# Side-chain swaps in a minibinder for a bleomycin resistance protein

The target is a bleomycin resistance protein from a Poribacteria bacterium.

Target sequence: MKLSEKWSGWIPILKAADATRSTAFYCEILGFTKDWEHRFQEGWPLYVSVSRGSLTLHLSEHEGDQAGQVSLFVRVDNVDAVYTEFVSKGLVTETPPKDQDYGVREFHFRDPDGHLLRFGERLANYDETRTP

Starting binder sequence: QRTVEETLSPRFFRRLLRRLRRLRARGGLESSFLRHALESLEKSGGVLTIDVAADGADADSPASRRRAQRKAREFVDIIAAKIEAAPN

The two are predicted to dock like this:
């Protein structure tokens, strides 16, 4: 058991070619909420914070100090329910949840800038003998 | 939506400006974030303006206003972190 170490969590900063479009994707399809946005001057790059539950992401139009595309894995309790929600809100993907050999049921898709988002649920009965 | 102004302390503002100006003098402001931060801080004298999402029906409460200020402070911390991470 790890003693109290108060890390506040990660905040990935994702490159967004159009942060308004990306904000719409995360909020309208993935159920995030926009927290705040900032532009140093009208017409300059936009920077946005979005969150859902304990997850916070930043979407930045700024250049020069972000790497390319990233891959993010989100552990969820019910991956099929999450998938159904996203598709009902307009997610376009051909990768429904599937059981993987490493004990996770997951699906994935790319956001408007090609960042890979993976959602997965740990499989519960990996070695359980079922005796009705 | 609520617009929040954050005013940097004079000591902190001068430190950030000096570091950003030193980077500019060395041709080190390749990041659009840092270039725009320098221009904005020079123009405003240390004031930053952030647009914070409203809290719906309770948007005018003192608690809602304090939450908006805390969210705006998050961006100030990002500016500081990016400036401190830049090469000397």
């Amino acid at each position: 058991m790890k003693l109290s170490e108060k890390w506040s969590g990660w905040i990935p900063i994702l490159k967004a070619a159009d942060a308004t479009r990306s904000t719409a994707f995360y909020c309208e399809i993935l159920g995030f909420t926009k927290d705040w946005e900032h532009r140093f001057q009208e017409g300059w790059p936009l920077y946005v914070s979005v969150s859902r539950g304990s997850l916070t992401l930043h979407l930045s139009e700024h250049e020069g100090d972000q790497a390319g595309q990233v891959s993010l894995f989100v552990r969820v309790d019910n991956v099929d329910a999450v998938y159904t929600e996203f598709v009902s809100k307009g997610l376009v993907t051909e990768t429904p949840p599937k059981d993987q050999d490493y004990g996770v049921r997951e699906f994935h898709f790319r956001d408007p800038d090609g960042h890979l988002l993976r959602f997965g649920e740990r499989l519960a009965n990996y070695d359980e003998t079922r005796t009705p | 939506q609520r617009t929040v102004e954050e005013t940097l302390s004079p000591r902190f503002f001068r430190r950030l400006l000096r570091r950003l100006r030193r980077l500019r003098a060395r041709g080190g402001l390749e990041s659009s974030f840092l270039r725009h931060a320098l221009e904005s801080l020079e123009k405003s004298g240390g004031v930053l303006t952030i647009d914070v999402a409203a809290d719906g029906a309770d948007a005018d409460s003192p608690a809602s206003r304090r939450r908006a200020q805390r969210k705006a402070r998050e961006f100030v911390d990002i500016i500081a972190a990016k400036i401190e991470a830049a090469p000397n």

All structures and binding effects described here are predictions from modelled interfaces, not measurements.

## Trial 1: F33Y+V52L

With F33Y+V52L, predicted affinity is much lower than for the starting design, the initial reference. Binder F33, in helix 2, rests against target F40, Y47 and H62, while binder V52, in strand 2, only grazes target D35 and W36. The variant cannot be placed reliably, so neither swap can be singled out.

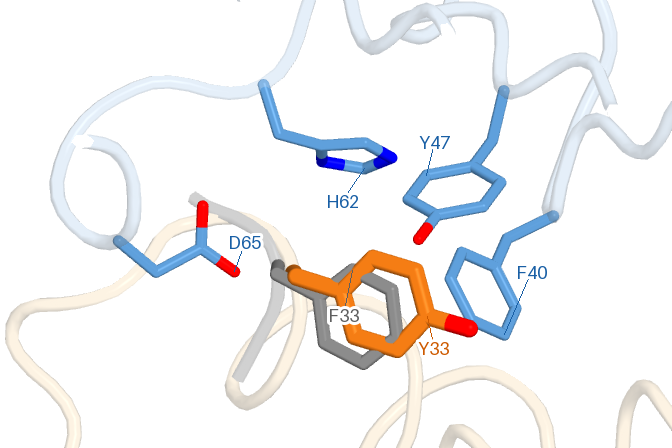
F33Y near target F40, Y47, H62 and D65, with the old side chain gray, the new one orange and target residues blue. The close-ups each come from a single predicted structure, whose polar contacts are dashed; the discussion ignores those that don't recur across predictions.

## Trial 2: F33Y+I78Y

F33Y+I78Y lowers predicted affinity. Binder Y33 preserves the phenylalanine's contacts, including a backbone hydrogen bond to target H62. In helix 3, binder I78 lies against target W36, Y47 and H58; tyrosine gives up W36, reaches I13 and hydrogen-bonds to Y47. The larger ring may fit poorly, although either swap could be responsible.

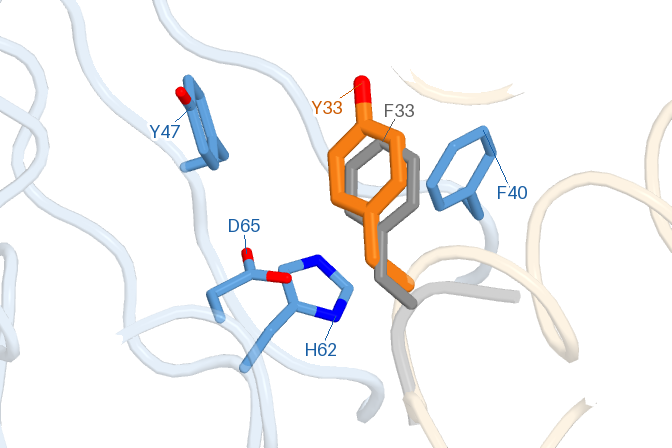
F33Y with target F40, Y47, H62 and D65.

## Trial 3: F33E

Predicted affinity is far lower with F33E, and the model finds no dependable binding arrangement. The swap replaces a binder ring nestled among target F40, Y47 and H62 with a carboxylate. This aromatic patch probably needs a nonpolar partner and offers little compensation for burying a charge.

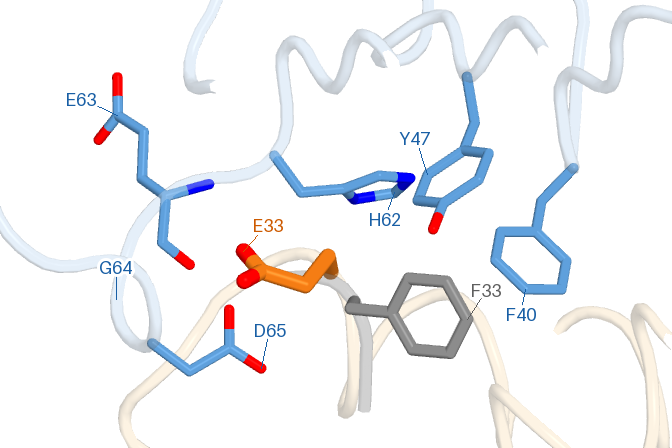
F33E, laid onto the reference pose, with target F40, Y47, H62, E63, G64 and D65.

## Trial 4: H36F+A37N

H36F+A37N gives much lower predicted affinity. In the reference, binder H36 in helix 2 sits against target F40, W44 and P45, and binder A37 also meets F40. The variant's placement is too uncertain to read contacts from. A larger, polar asparagine might crowd target F40, but its effect cannot be separated from that of the phenylalanine.

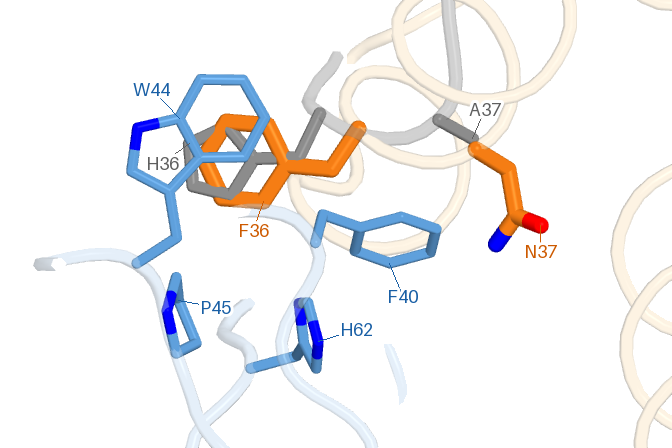
H36F+A37N with target F40, W44, P45 and H62.

## Trial 5: S32K

For S32K, predicted affinity is lower. Binder S32, in helix 2, hydrogen-bonds to target H62 and to the backbone of E63, whereas lysine merely brushes E63. Neighboring binder F33 also loses its contact with target Y47 and its backbone bond to H62. A short hydroxyl side chain seems to hold this loop more closely than a long cation can, despite the nearby acid.

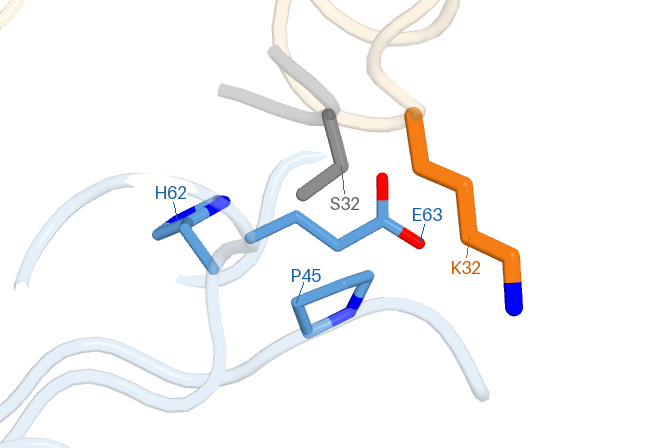
S32K with target P45, H62 and E63.

## Trial 6: S32H+F33Y

Combining S32H+F33Y leaves predicted affinity far lower. The swaps alter adjacent binder residues that both hydrogen-bond to target H62, and no trustworthy complex emerges. Since Y33 keeps its contacts in trial 2, losing the serine is a plausible cause, though this pair does not establish it.

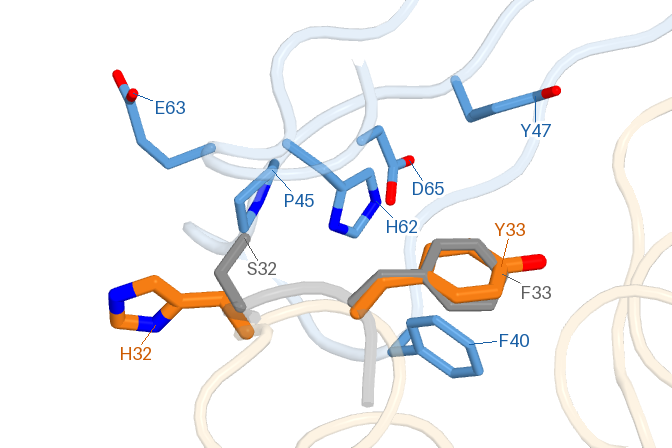
S32H+F33Y with target F40, P45, Y47, H62, E63 and D65.

## Trial 7: I78V

Predicted affinity is higher with I78V, which becomes the reference. Binder I78 touches target W36, Y47 and H58, while valine, one carbon smaller, retains only Y47 in this model. Reduced contact does not itself explain the gain; the smaller hydrophobic side chain may let helix 3 settle more comfortably against the target's strands.

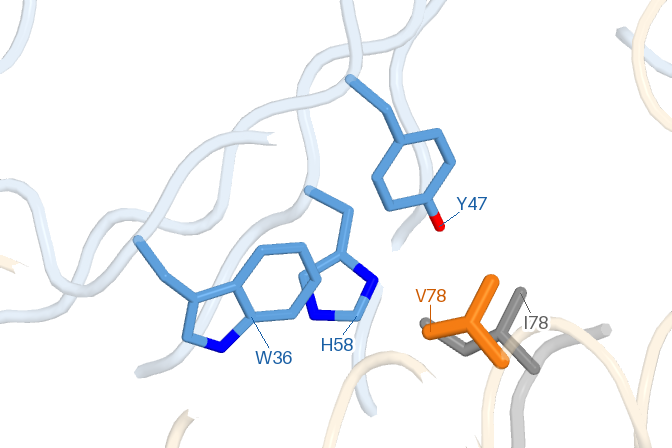
I78V with target W36, Y47 and H58.

## Trial 8: E74Q

E74Q leaves predicted affinity essentially unchanged, and the reference stands. Like the glutamate, binder Q74 in helix 3 lies against target W36 and hydrogen-bonds to it. The amide has a similar shape and can still accept a hydrogen bond, suggesting that the negative charge is dispensable.

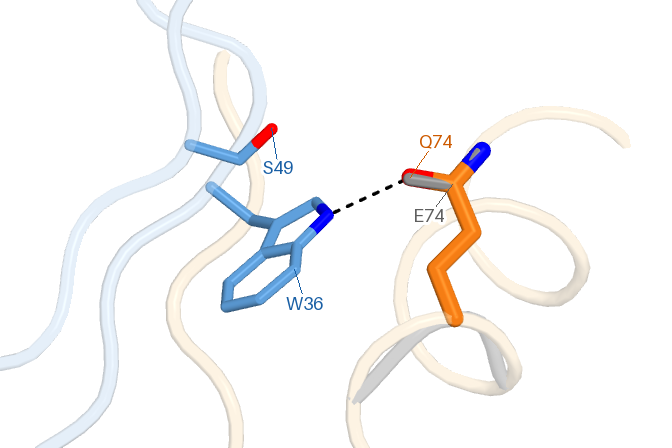
E74Q with target W36 and S49.

## Trial 9: Q1E

With Q1E, predicted affinity is about the same, so glutamine stays. At the binder's N-terminus, a hydrogen bond to target K34 becomes a salt bridge, but the new carboxylate also sits near target E37. Attraction and repulsion may roughly cancel.

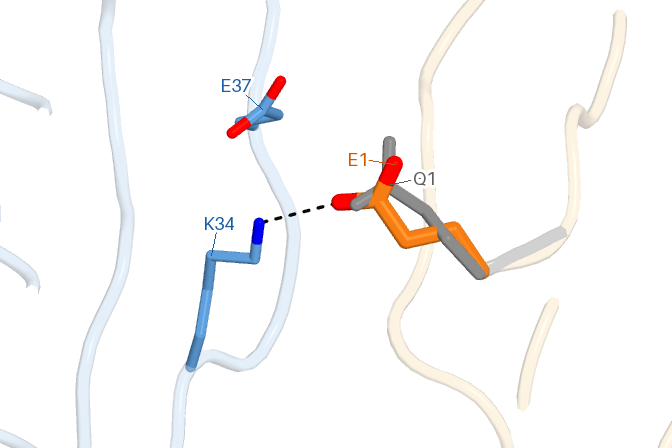
Q1E with target K34 and E37.

## Trial 10: E74M

E74M results in lower predicted affinity. Binder E74 both leans on target W36 and hydrogen-bonds to it, whereas methionine makes only glancing contact. The backbone bond from binder K71 to that tryptophan also disappears. The penalty may reflect a general loosening around target W36, despite the more hydrophobic side chain.

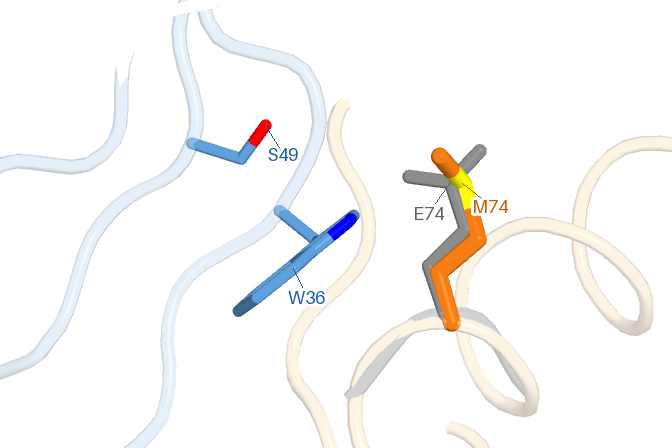
E74M with target W36 and S49.

## Trial 11: A53P+I79L

A53P+I79L gives higher predicted affinity, and both swaps enter the reference. In the loop after strand 2, binder A53 touches target D35 and forms a backbone hydrogen bond with it. Proline, which lacks an amide hydrogen, loses that bond but rests against target K34 as well as D35. In helix 3, binder L79 meets target F40 as isoleucine does, while binder F75 loses contact with target Y47. Proline may stiffen the loop and leucine may suit the helix better, but their contributions are not separable.

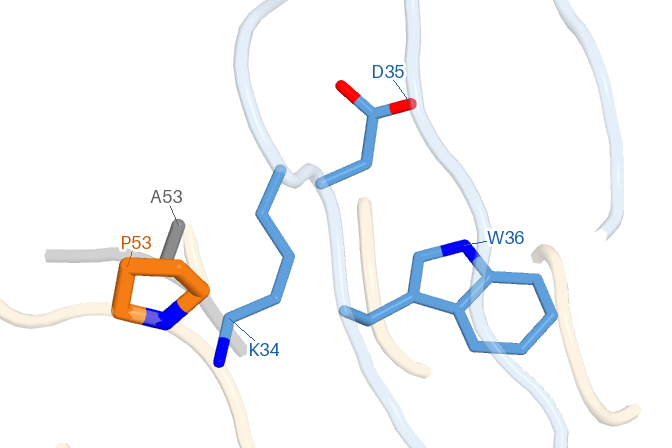
A53P with target K34, D35 and W36.

## Trial 12: T49S

Predicted affinity is much the same after T49S, which is not kept. In the current reference, binder T49 in strand 2 only skims target H38, as does serine, so the methyl group appears unimportant. The salt bridge between binder K71 and target D35 is lost without evident cost.

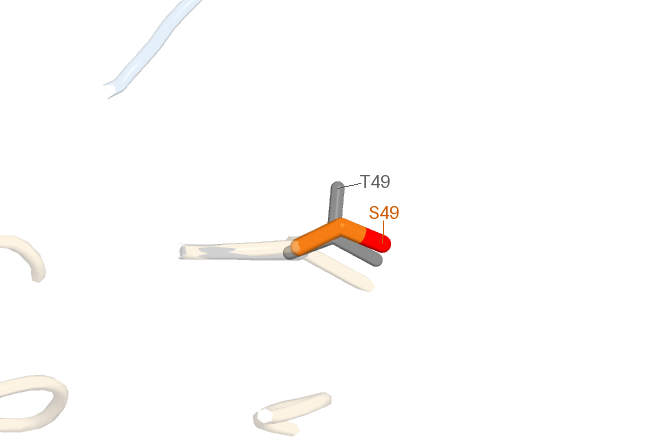
T49S, with no target residue close enough to be drawn.

## Trial 13: S32H+K71F

For S32H+K71F, predicted affinity is much lower. Binder H32 loses the serine's hydrogen bonds to target H62 and E63. Its neighbors suffer too: binder S31 lets go of target D65, and F33 loses its backbone bond to target H62. In helix 3, binder F71 lies against target D35 and W36 but lacks the lysine's salt bridge to D35 and backbone bond to W36. Binder I50 gains contact with target H38. The damage around position 32 resembles trial 5, although both swaps may contribute.

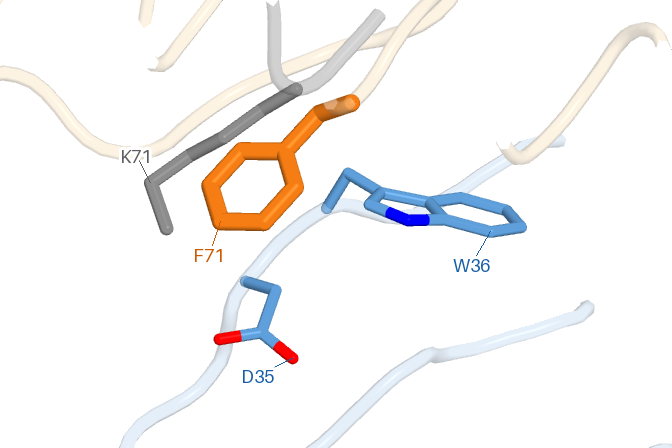
K71F with target D35 and W36.

## Trial 14: F75T

F75T makes predicted affinity far lower. Binder F75, in helix 3, spans target W36, H38 and F40; threonine reaches only W36. Other binder contacts shift: I50 moves from target W36 to H38, S31 moves from target D65 to G64, and V78 gains target H58. Removing the ring probably leaves a hydrophobic gap that these adjustments cannot fill.

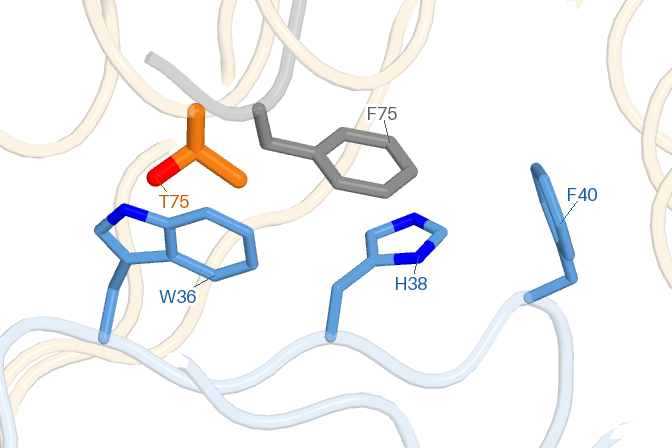
F75T with target W36, H38 and F40.

## Trial 15: S32A+L79M

Predicted affinity is lower for S32A+L79M. Binder A32 has no persistent target contact, and again binder S31 releases target D65 and F33 loses its backbone bond to target H62. Binder M79 keeps leucine's contact with target F40, and binder F75 regains target Y47. The pattern suggests that position 32 needs its hydroxyl as well as small size, though methionine's share is unknown.

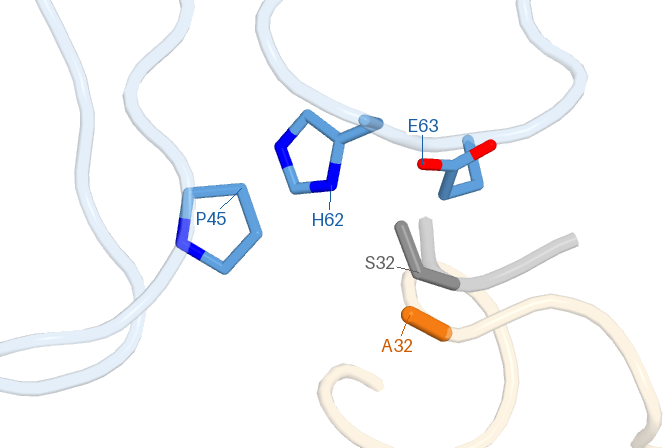
S32A with target P45, H62 and E63.

## Trial 16: F75Y

With F75Y, predicted affinity is lower. Binder Y75 stays against target W36 and H38 and adds a hydrogen bond to H38, but loses F40. Binder S31 touches target G64 and no longer hydrogen-bonds to D65. As with threonine, the loss accompanies separation from target F40, suggesting that a nonpolar ring reaching it is worth more than an extra hydrogen bond.

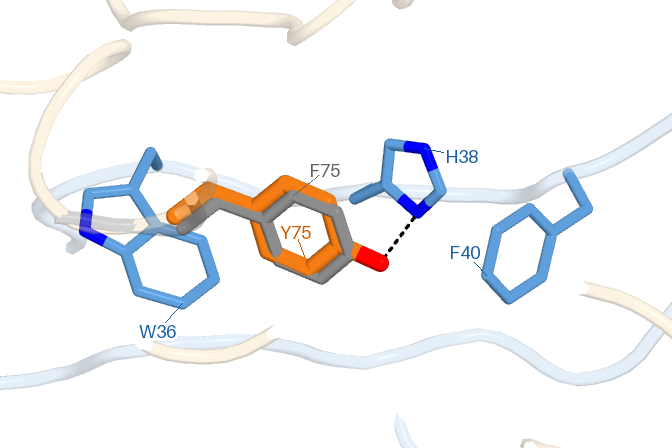
F75Y with target W36, H38 and F40.

## Trial 17: E74R

E74R has no appreciable effect on predicted affinity and is not adopted. Binder R74 remains against target W36 without glutamate's hydrogen bond, and the salt bridge from binder K71 to target D35 lapses. Glutamate, glutamine and arginine all maintain close contact with the tryptophan while methionine does not, so that contact probably matters more than charge or the hydrogen bond.

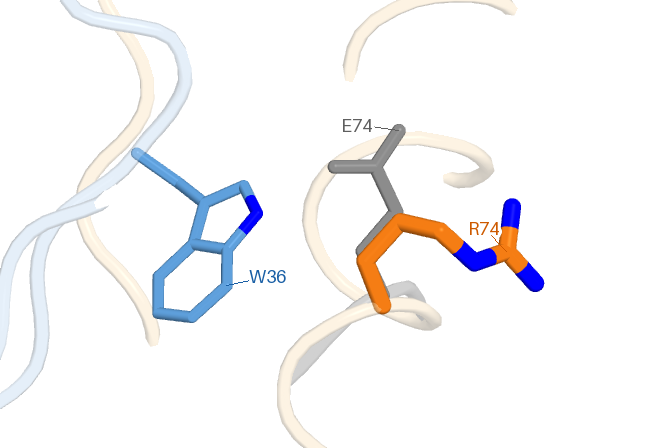
E74R with target W36.

## The final design

The best design is the reference from trial 11, carrying A53P+I78V+I79L. Its predicted affinity is much higher than that of the starting design, and its interface is modelled with confidence.

Final binder sequence: QRTVEETLSPRFFRRLLRRLRRLRARGGLESSFLRHALESLEKSGGVLTIDVPADGADADSPASRRRAQRKAREFVDVLAAKIEAAPN

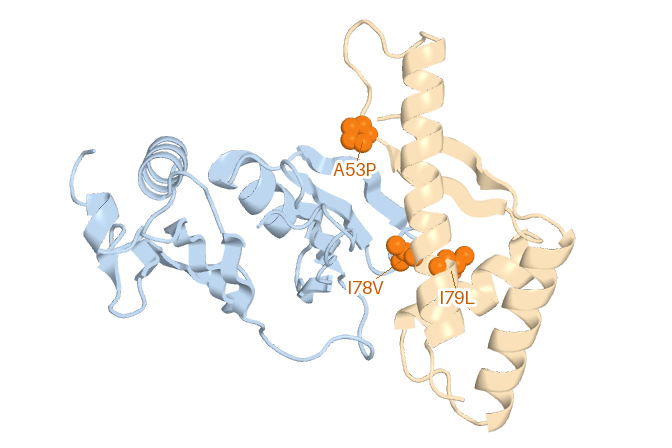
The final complex, with the target pale blue, the binder pale orange and side chains that differ from the start as orange spheres.

## What the predictions favor

The predictions favor a binder that covers the target's aromatic surface and hydrogen-bonds along its edges. Phenylalanine is preferred at binder positions 33, against target F40, Y47 and H62, and 75, against target W36, H38 and F40. Glutamate at 33 and threonine or tyrosine at 75 are disfavored, and every variant containing Y33 fares worse, although that swap is never tested alone. Binder H36 and A37, beside target F40, are best left as they are on the evidence of one joint swap.

At the target's H62–D65 loop, binder position 32 favors serine. Every variant with lysine, histidine or alanine there has lower predicted affinity.

Position 78 favors a compact hydrophobic residue, with valine meeting target W36 and Y47 in the final model. Proline at 53, beside target K34 and D35, and leucine at 79, beside target F40, are supported as a pair. Position 74 accepts long polar side chains of either charge or none that stay against target W36, but methionine is best avoided. Binder positions 1 and 49 tolerate conservative swaps, and the salt bridge from binder K71 to target D35 appears optional. Added polar bonds bring no predicted gain in these trials, so the priority is a close fit around target W36, F40 and Y47 with the hydrogen bonds to H62 and E63 intact.